Recognition of a bacterial 4VR domain protein by an antibody Fv

The target is a bacterial 4-vinyl reductase (4VR) domain-containing protein.

Target sequence: MAQFQAYSQQVMVNGQTVLSVINGMGAFKETAGKILQRHGLPTPQPTAWYPQQAWLNAFREIAETIGARTLTQIGASIPRSAKFPPGINNVEKALESIDVAYHLNHRGGEIGHYSFVKSGPTQAAMTCRNPYPCEFDRGLIEAVANQFKCAGSVVRVQHDSTKPCRAKQGDSCTYVISW

Starting Fv, with heavy (H:) and light (L:) chains each numbered sequentially: VH: QVQLVQSGAEVKKPGSSVKVSCKASGGSIIGYFISWVRQAPGQGLEWMGWIYPESGVTNYAQKFQGRVIITADESSNTAYMELNSLKSEDTAVYYCAKSQPLEDGSIIFFVDLDLDIWGQGTMVTVSS VL: DIVLTQTPLSLPVSLGDQASISCRSSQSLVDSRGDSYLHWYLQKPGQSPKLLIYKVSNRASGVPDRFSGSGSGTDFTLKISRVEAEDLGVYFCSQVGSRFRLTFGAGTKLELK

Predicted complex (target, then binder):
Amino acid sequence: MAQFQAYSQQVMVNGQTVLSVINGMGAFKETAGKILQRHGLPTPQPTAWYPQQAWLNAFREIAETIGARTLTQIGASIPRSAKFPPGINNVEKALESIDVAYHLNHRGGEIGHYSFVKSGPTQAAMTCRNPYPCEFDRGLIEAVANQFKCAGSVVRVQHDSTKPCRAKQGDSCTYVISW
Amino acid sequence: QVQLVQSGAEVKKPGSSVKVSCKASGGSIIGYFISWVRQAPGQGLEWMGWIYPESGVTNYAQKFQGRVIITADESSNTAYMELNSLKSEDTAVYYCAKSQPLEDGSIIFFVDLDLDIWGQGTMVTVSS
Amino acid sequence: DIVLTQTPLSLPVSLGDQASISCRSSQSLVDSRGDSYLHWYLQKPGQSPKLLIYKVSNRASGVPDRFSGSGSGTDFTLKISRVEAEDLGVYFCSQVGSRFRLTFGAGTKLELK
Repeated sequence: MAQFQAYSQQVMVNGQTVLSVINGMGAFKETAGKILQRHGLPTPQPTAWYPQQAWLNAFREIAETIGARTLTQIGASIPRSAKFPPGINNVEKALESIDVAYHLNHRGGEIGHYSFVKSGPTQAAMTCRNPYPCEFDRGLIEAVANQFKCAGSVVRVQHDSTKPCRAKQGDSCTYVISW
Repeated sequence: QVQLVQSGAEVKKPGSSVKVSCKASGGSIIGYFISWVRQAPGQGLEWMGWIYPESGVTNYAQKFQGRVIITADESSNTAYMELNSLKSEDTAVYYCAKSQPLEDGSIIFFVDLDLDIWGQGTMVTVSS
Repeated sequence: DIVLTQTPLSLPVSLGDQASISCRSSQSLVDSRGDSYLHWYLQKPGQSPKLLIYKVSNRASGVPDRFSGSGSGTDFTLKISRVEAEDLGVYFCSQVGSRFRLTFGAGTKLELK
């Protein structure tokens, strides 16, 4: 599946997700708002539901405007507004929660998944099968891991170039995570 | 206010399956978590799993993984719990229950399950 | 999974007594913002459980002021200032742990002496 293409036209995303992404854009927030207007999303309301394809079309235009580095920073801003439960107290548990969170903020059909596979005590892979941009997900994964890492440890998140890539006509991206 | 009405009592033989229904009235099951909780005679409460019908996401207690299937049908406004390979120790009252609505204004990374509305319960008896 | 340990398992009382029920969790129930997520239910004989207290200290709709909840971290308490006949039954604490799985305490039976 192509990046920025919803799995079906029936899929919806909540306004809180759109706002969380937009609020992470800093100096580009006003420009992003104008792009949202052009795609039929002029004032997203947190509890309302919007066509995912309209949001993805707007997000594509935003991504083309701001570039990959800023996409990573926007992805990194998402956990800032999140409320993590008491049972999530380490990197592994926090990364496992992303797929559930992803599903709770979408509805109306198949949306893909975030698949977490641990490969060592402080190493794992995350395979992201969804229509969102690669560098946004990298930023999201890195920020979630950093919030729950032990003091003095270093989080590294690397896009595995030996695996399929959503930006290169693949249906997924794989990220290797150490912490 | 949403009310949950469950299907009637069932008597089953060991090795069979049971499917209990939980129909919402006075509101939609959309926007709530629906949990299934059972209680063997004289025992405490045992959570089996939940479904978020809006997205179809399920989560099961480890004890029931592989034996329980929780589904929802939006058109009939009904949730279902199917328990397979029944044993005598599965004799219990089975409840469905819903959570309060999700809190506004936060990106959802956290599921809280304060079960505010419960069905009347369905007695399932497993005997040879 | 997080284990909830309730004490006592049986609490004999006279009507009008104060009652206190403890729930202790195997892990902290405090989230990243300092909120705690422990809930209390009452199940009267022959009835479905009813939500009594949510998020440690908030009374559910219709629950009398004589019920109060307190605690933080791993130790939580439900108090009844004056036990009435309709308060008799089994009290359960609950929480949602990692991987979003709900657990219950074993229950405390409040009963007449």

The structures and outcomes described here all come from computation, and none from measurement.

The first mutant, H:p.Phe109Trp in CDR-H3, outperforms the starting design in silico. H:Phe109 lies between the target's loop residues Ala82 and Phe84 and its helical residues Ile98 and Ala101. Tryptophan keeps these contacts, reaches Leu140 and Val144, and forms a hydrogen bond with Ser97. The larger ring probably fills this hydrophobic pocket more completely, while its indole NH offers a donor that phenylalanine lacks. This mutant becomes the parent sequence.

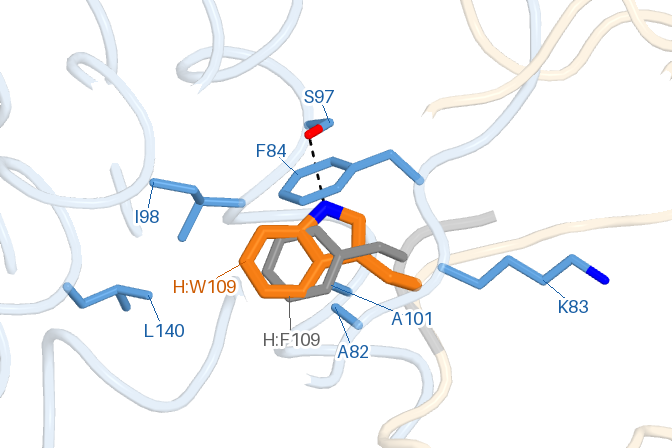
H:p.Phe109Trp, with the old side chain in gray, the new one in orange and target residues, including Ala82, Phe84, Ser97, Ile98 and Ala101, in blue. The close-ups each come from a single predicted structure, whose polar contacts are dashed; the text counts only contacts that most of the models share.

Combining H:p.Ser55Gln in CDR-H2, H:p.Trp109Gln in CDR-H3 and L:p.Tyr37Trp in CDR-L1 is predicted to diminish binding sharply. In the parent sequence, H:Ser55 grazes the target around Leu104, H:Trp109 fills the pocket, and L:Tyr37 hydrogen-bonds to Lys83 and rests on Pro86. The mutant cannot be placed reliably on the target. Losing the pocket's aromatic ring is a plausible cause, although the three effects cannot be separated. None is kept.

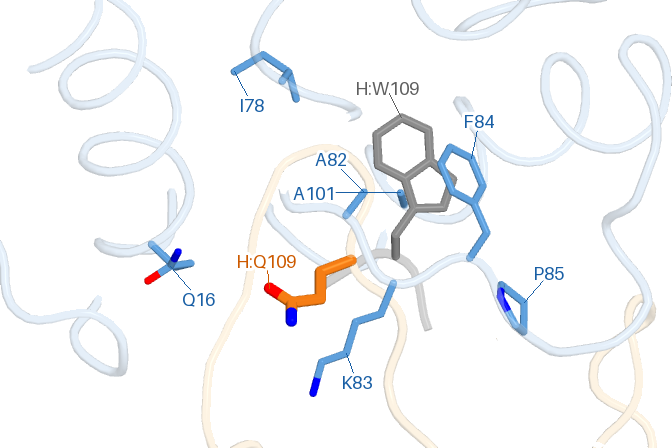
H:p.Trp109Gln, shown with target residues including Ala82, Phe84, Pro85 and Ala101.

On its own, H:p.Trp109Glu underperforms the parent sequence by a wide margin in silico. Again no trustworthy arrangement of the complex emerges. Glutamate can hydrogen-bond, but it offers little surface to Phe84, Ile98 and Ala101, and burying a carboxylate among nonpolar groups is costly. Tryptophan stays.

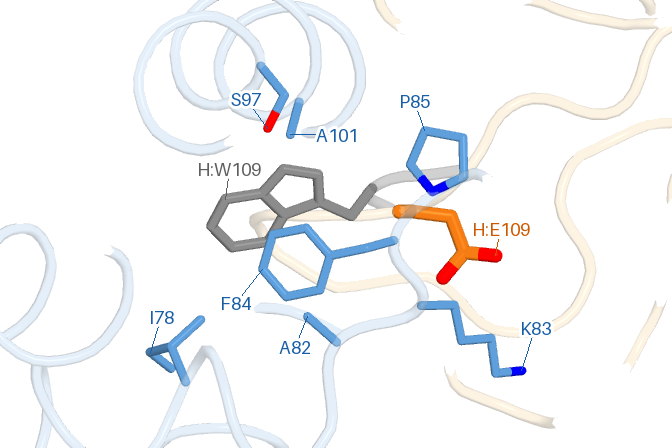
H:p.Trp109Glu, shown with target residues including Ala82, Phe84, Ser97 and Ala101.

H:p.Ser106Lys, also in CDR-H3, is predicted to boost binding. Serine only brushes the target's Gln16, and lysine just as lightly touches Gln16 and Ser81. The clearer changes lie elsewhere: H:Ile107 gains a main-chain hydrogen bond with Ser81, L:Arg33 loses its bond to that residue's backbone, and H:Ser55 settles against Leu104. The benefit may therefore come from reseating the loop, since the lysine's own contacts explain little. The replacement joins the parent sequence.

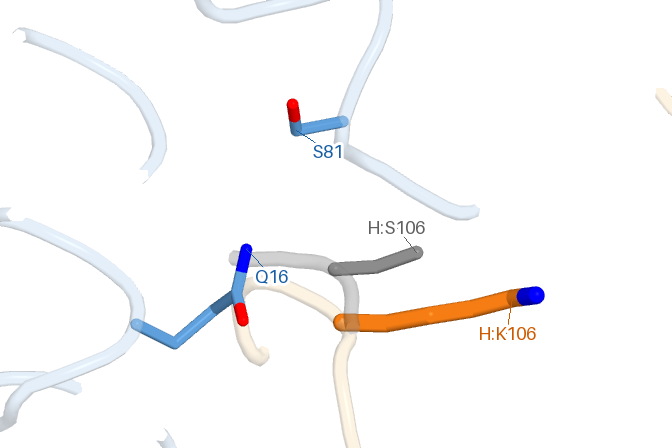
H:p.Ser106Lys, shown with Gln16 and Ser81 of the target.

A mutant carrying H:p.Phe33Met in CDR-H1 with H:p.Asp104Ala and H:p.Ile107Ala in CDR-H3 underperforms badly in silico. Methionine does not maintain the contact of H:Phe33 with the target's Leu104, and H:Val57 loses that leucine too. H:Ile107 lies against Ser20, Ile78 and Ser81, whereas alanine only skims Gln16 and Ser20 and lacks the main-chain bond. H:Asp104 and its replacement are equally marginal near Thr47. Thinner packing at two sites probably explains the decline, and the mutant is discarded.

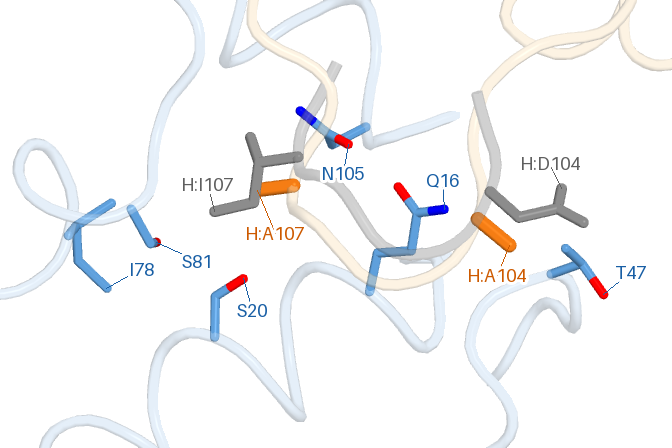
H:p.Ile107Ala and H:p.Asp104Ala, shown with target residues including Gln16, Ser20, Thr47, Ile78 and Ser81.

H:p.Trp109Glu recurs, now alongside H:Lys106, and is predicted to diminish binding severely. The tryptophan's packing and its bond to Ser97 give way to a complex with no dependable geometry. The same result in two backgrounds suggests that the pocket is an anchor of the interface, and the parent sequence stands.

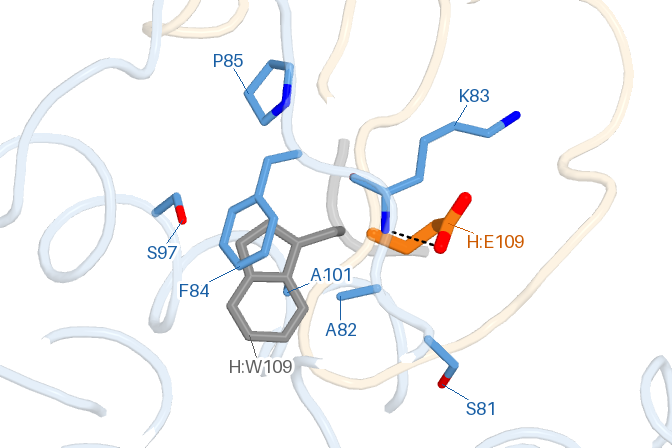
H:p.Trp109Glu in the H:Lys106 background, shown with target residues including Ala82, Phe84, Ser97 and Ala101.

With H:p.Val57Leu in CDR-H2, H:p.Glu103Trp in CDR-H3 and L:p.Asp31Trp in CDR-L1, the Fv greatly underperforms in silico. Beforehand, H:Val57 sits against the target's His103 and Leu104, H:Glu103 forms a salt bridge with Lys83, and L:Asp31 borders the stretch from Lys83 to Pro86. The mutant's placement is too uncertain to assign contacts. Trading acids near a lysine for bulky rings may cost both charge pairing and fit, but no single replacement can be blamed, and all are dropped.

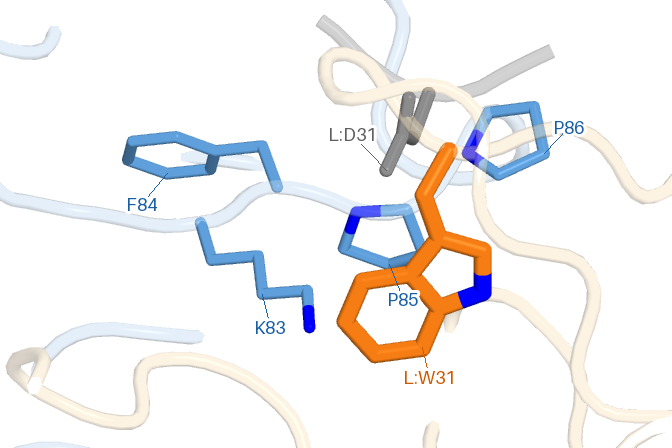
L:p.Asp31Trp, shown with Lys83, Phe84, Pro85 and Pro86 of the target.

Together, H:p.Gly105Ala in CDR-H3 and L:p.Leu29Tyr and L:p.Ser32Tyr in CDR-L1 are predicted to diminish binding. H:Ala105 and L:Tyr32 remain peripheral, like the residues they replace, while L:Tyr29 turns a glancing contact with Pro86 into packing on Pro86 and Gly87. However, L:Asp35 loses its salt bridge with Lys83, and L:Arg33 gives up its bond to the Ala82 backbone and approaches the like-charged Lys83. The poorer electrostatics seem to outweigh the added packing, and the parent sequence is retained.

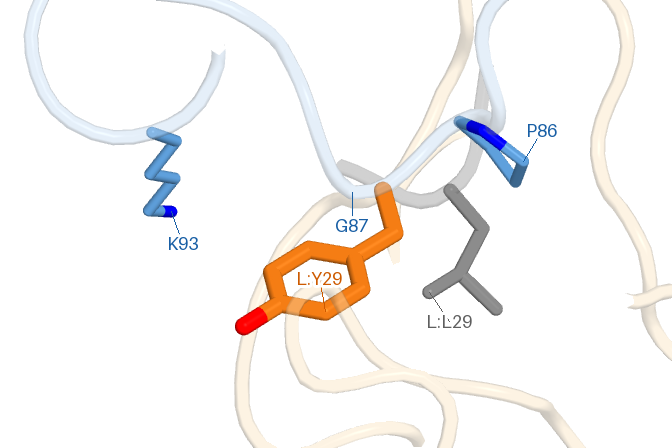
L:p.Leu29Tyr, shown with Pro86, Gly87 and Lys93 of the target.

L:p.Val96Ile in CDR-L3 leaves predicted binding essentially unchanged. Both branched side chains only just reach Pro86. H:Phe110 gains contact with Lys83, to no evident advantage, and valine stays.

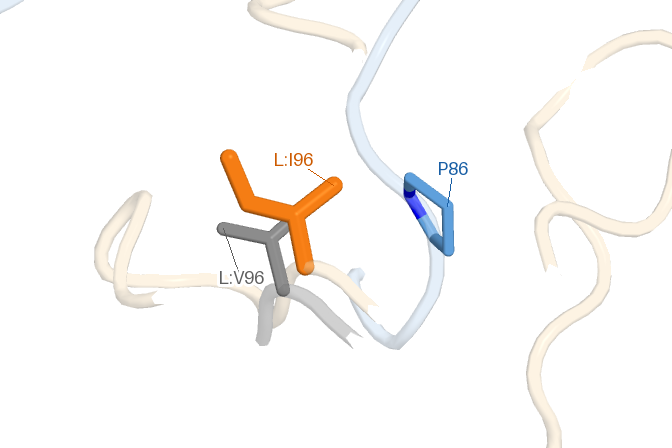
L:p.Val96Ile, shown with Pro86 of the target.

At the same position, L:p.Val96Trp performs on a par with the parent sequence in silico. The indole spreads over Pro85, Pro86 and Gly87, well beyond valine's reach. Meanwhile L:Asp35 and L:Tyr37 lose their polar links to Lys83, and L:Arg33 its bond to the Ala82 backbone. Gains and losses appear to cancel, and the replacement is not adopted.

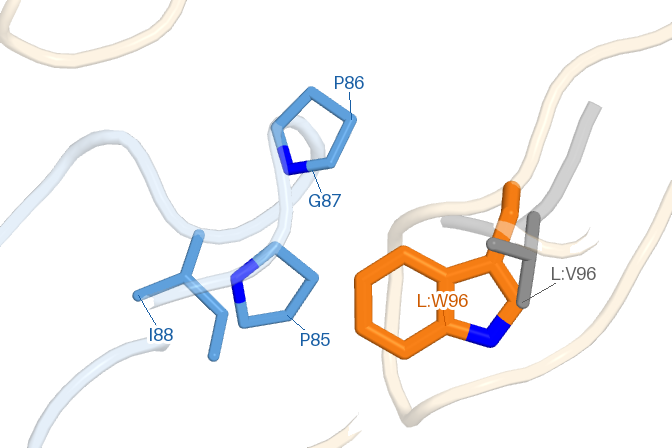
L:p.Val96Trp, shown with Pro85, Pro86, Gly87 and Ile88 of the target.

Pairing H:p.Ser55Asn in CDR-H2 with L:p.Arg33Glu in CDR-L1 is predicted to boost binding. Where serine simply rests on Leu104, asparagine hydrogen-bonds to the backbone of His103, Leu104 and His106 and lies against Arg107. Its amide suits the end of a helix, where main-chain groups are left unpaired. L:Glu33 exchanges the arginine's bond to the Ala82 backbone for a salt bridge with Lys83, which L:Asp31 now also engages. Either replacement could account for the gain, and both enter the parent sequence.

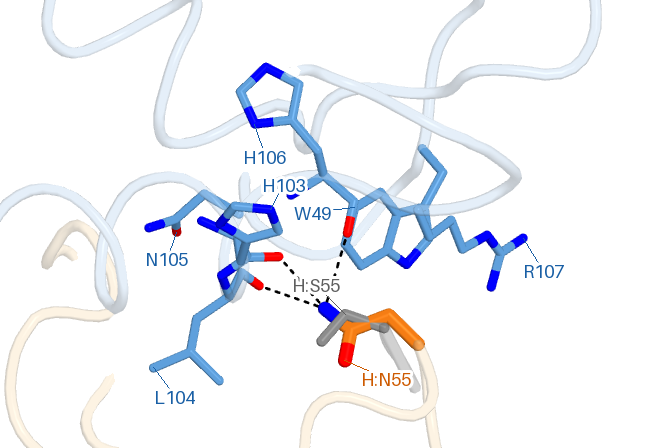
H:p.Ser55Asn, shown with target residues including His103, Leu104, His106 and Arg107.

The single replacement L:p.Glu33Gly underperforms markedly in silico. Glutamate both lies along Lys83 and pairs with its charge, whereas glycine scarcely reaches it. The other acids of CDR-L1 apparently cannot compensate, though glycine may also loosen the loop. Glutamate is kept.

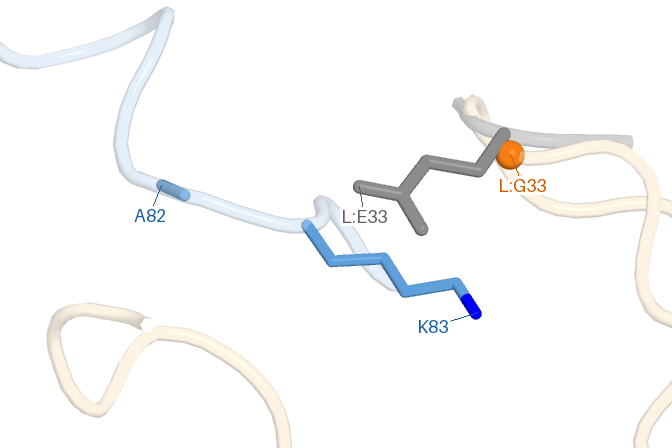
L:p.Glu33Gly, shown with Ala82 and Lys83 of the target.

Predicted binding diminishes with L:p.Phe100Pro in CDR-L3. The phenyl ring spans the target's Pro85, Ser97 and Val100, bridging loop and helix, while proline makes no lasting contact. L:Asp31 also leaves Pro86. New contacts of L:Ser32 with the Phe84 backbone and of L:Asp35 with Lys83 do not seem to repay the lost hydrophobic cover, so phenylalanine remains.

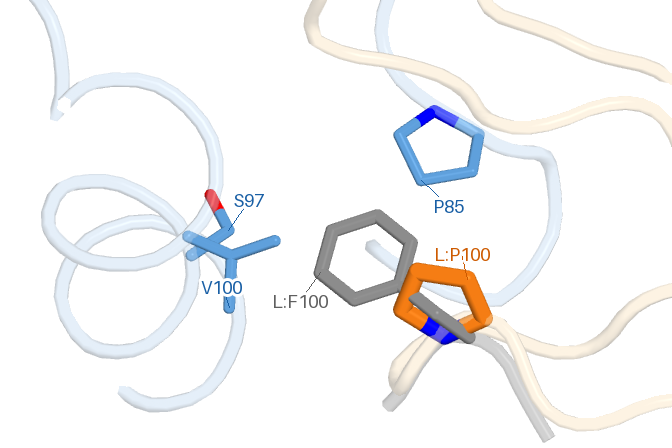
L:p.Phe100Pro, shown with Pro85, Ser97 and Val100 of the target.

Nearby, L:p.Gly97Pro underperforms the parent sequence in silico. Glycine lightly touches Pro85 and Pro86, and proline holds neither. L:Ser98 loses its contact with Ile88, although L:Ser32 gains a main-chain bond with Phe84. Proline's restricted backbone may shift CDR-L3 in this background, but such small contact changes explain the result only weakly. This mutant is set aside.

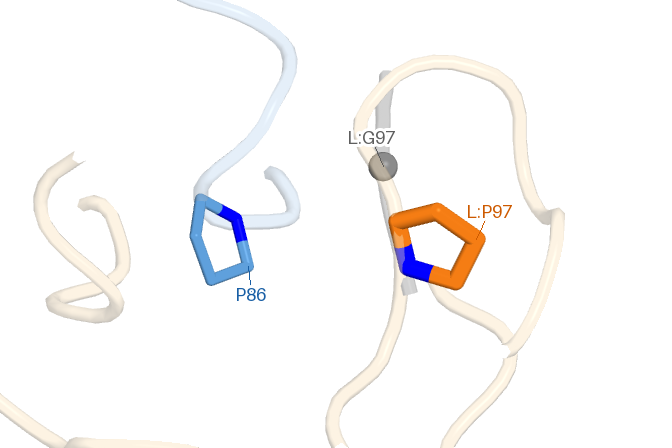
L:p.Gly97Pro, shown with Pro86 of the target.

A mutant combining H:p.Glu54Val in CDR-H2, L:p.Leu38Phe in CDR-L1 and the same L:p.Gly97Pro outperforms the parent sequence in silico. Valine gives up glutamate's hydrogen bond to Trp49 but packs on both Trp49 and Arg107, and its backbone bonds to Arg107. That arginine also gains a salt bridge with the framework residue H:Glu74. In CDR-H3, H:Lys106 bonds to the Arg80 backbone, while some packing on Ile78, Asn105 and Val144 is lost.

Neither L:Leu38 nor L:Phe38 steadily contacts the target, and L:Pro97 only grazes Pro86. Since the proline is unfavorable alone, the better fit around Arg107 is a plausible source of the gain, though an indirect effect of the light-chain pair cannot be excluded. All three replacements pass into the parent sequence.

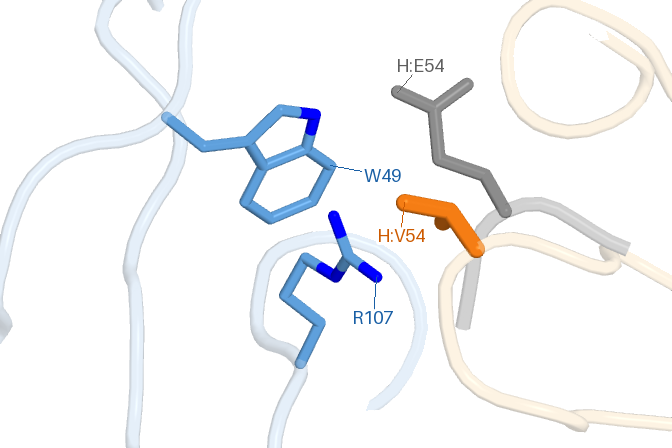
H:p.Glu54Val, shown with Trp49 and Arg107 of the target.

L:p.Leu29Val in CDR-L1 neither boosts nor diminishes predicted binding appreciably. Leucine skirts Pro86 and Gly87, and valine sits more firmly on Pro86. This edge contact seems to count for little, and leucine is retained.

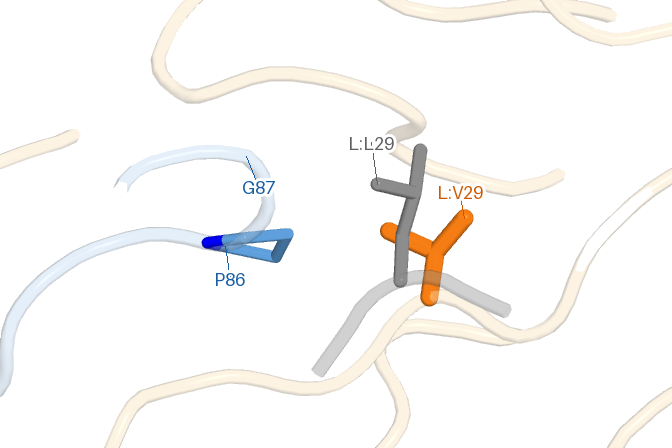
L:p.Leu29Val, shown with Pro86 and Gly87 of the target.

The best design overall carries H:p.Glu54Val, H:p.Ser55Asn, H:p.Ser106Lys, H:p.Phe109Trp, L:p.Arg33Glu, L:p.Leu38Phe and L:p.Gly97Pro. It far outperforms the starting Fv in silico, and its interface is modelled with confidence.

Final sequence: VH: QVQLVQSGAEVKKPGSSVKVSCKASGGSIIGYFISWVRQAPGQGLEWMGWIYPVNGVTNYAQKFQGRVIITADESSNTAYMELNSLKSEDTAVYYCAKSQPLEDGKIIWFVDLDLDIWGQGTMVTVSS VL: DIVLTQTPLSLPVSLGDQASISCRSSQSLVDSEGDSYFHWYLQKPGQSPKLLIYKVSNRASGVPDRFSGSGSGTDFTLKISRVEAEDLGVYFCSQVPSRFRLTFGAGTKLELK

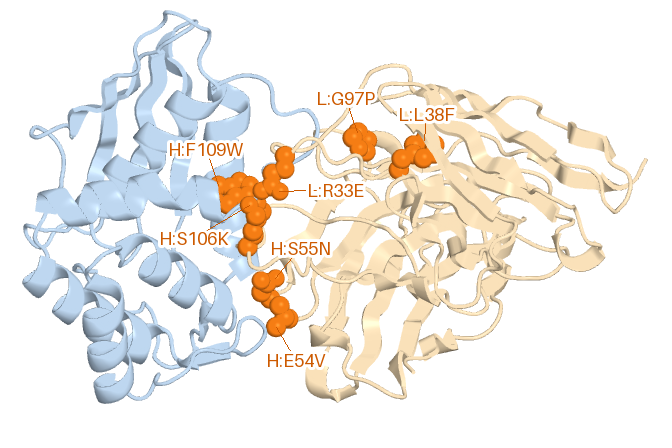
The whole final complex, with the target in pale blue, the Fv in pale orange and the side chains that differ from the start as orange spheres.

Against this target, the predictions favor a large aromatic anchor in the pocket formed by Ala82, Phe84, Ile98 and Ala101, best supplied by H:Trp109 with its hydrogen bond to Ser97. Nonpolar side chains surround it: H:Phe110 and L:Phe100 cover Pro85, H:Ile107 lies on Ser20, and H:Phe33, H:Trp50, H:Tyr52, H:Val57 and H:Ile108 gather around Leu104. Lys83 calls for acidic partners, above all L:Glu33, supported by L:Asp31 and L:Asp35. Lysine is preferred to serine at H:106, beside Arg80 and Ser81. Near His106 and Arg107, the favored arrangement is a small amide at H:55 to bind the target's backbone and a compact nonpolar residue at H:54, although each is seen only in combination.

The predictions disfavor an acid in the pocket, the loss of the side chain at L:33 or the ring at L:100, and mutants that thin the packing around Leu104 and Ser81. Extra bulk near Pro86 brings no computed gain when it comes at the expense of the polar contacts with Lys83.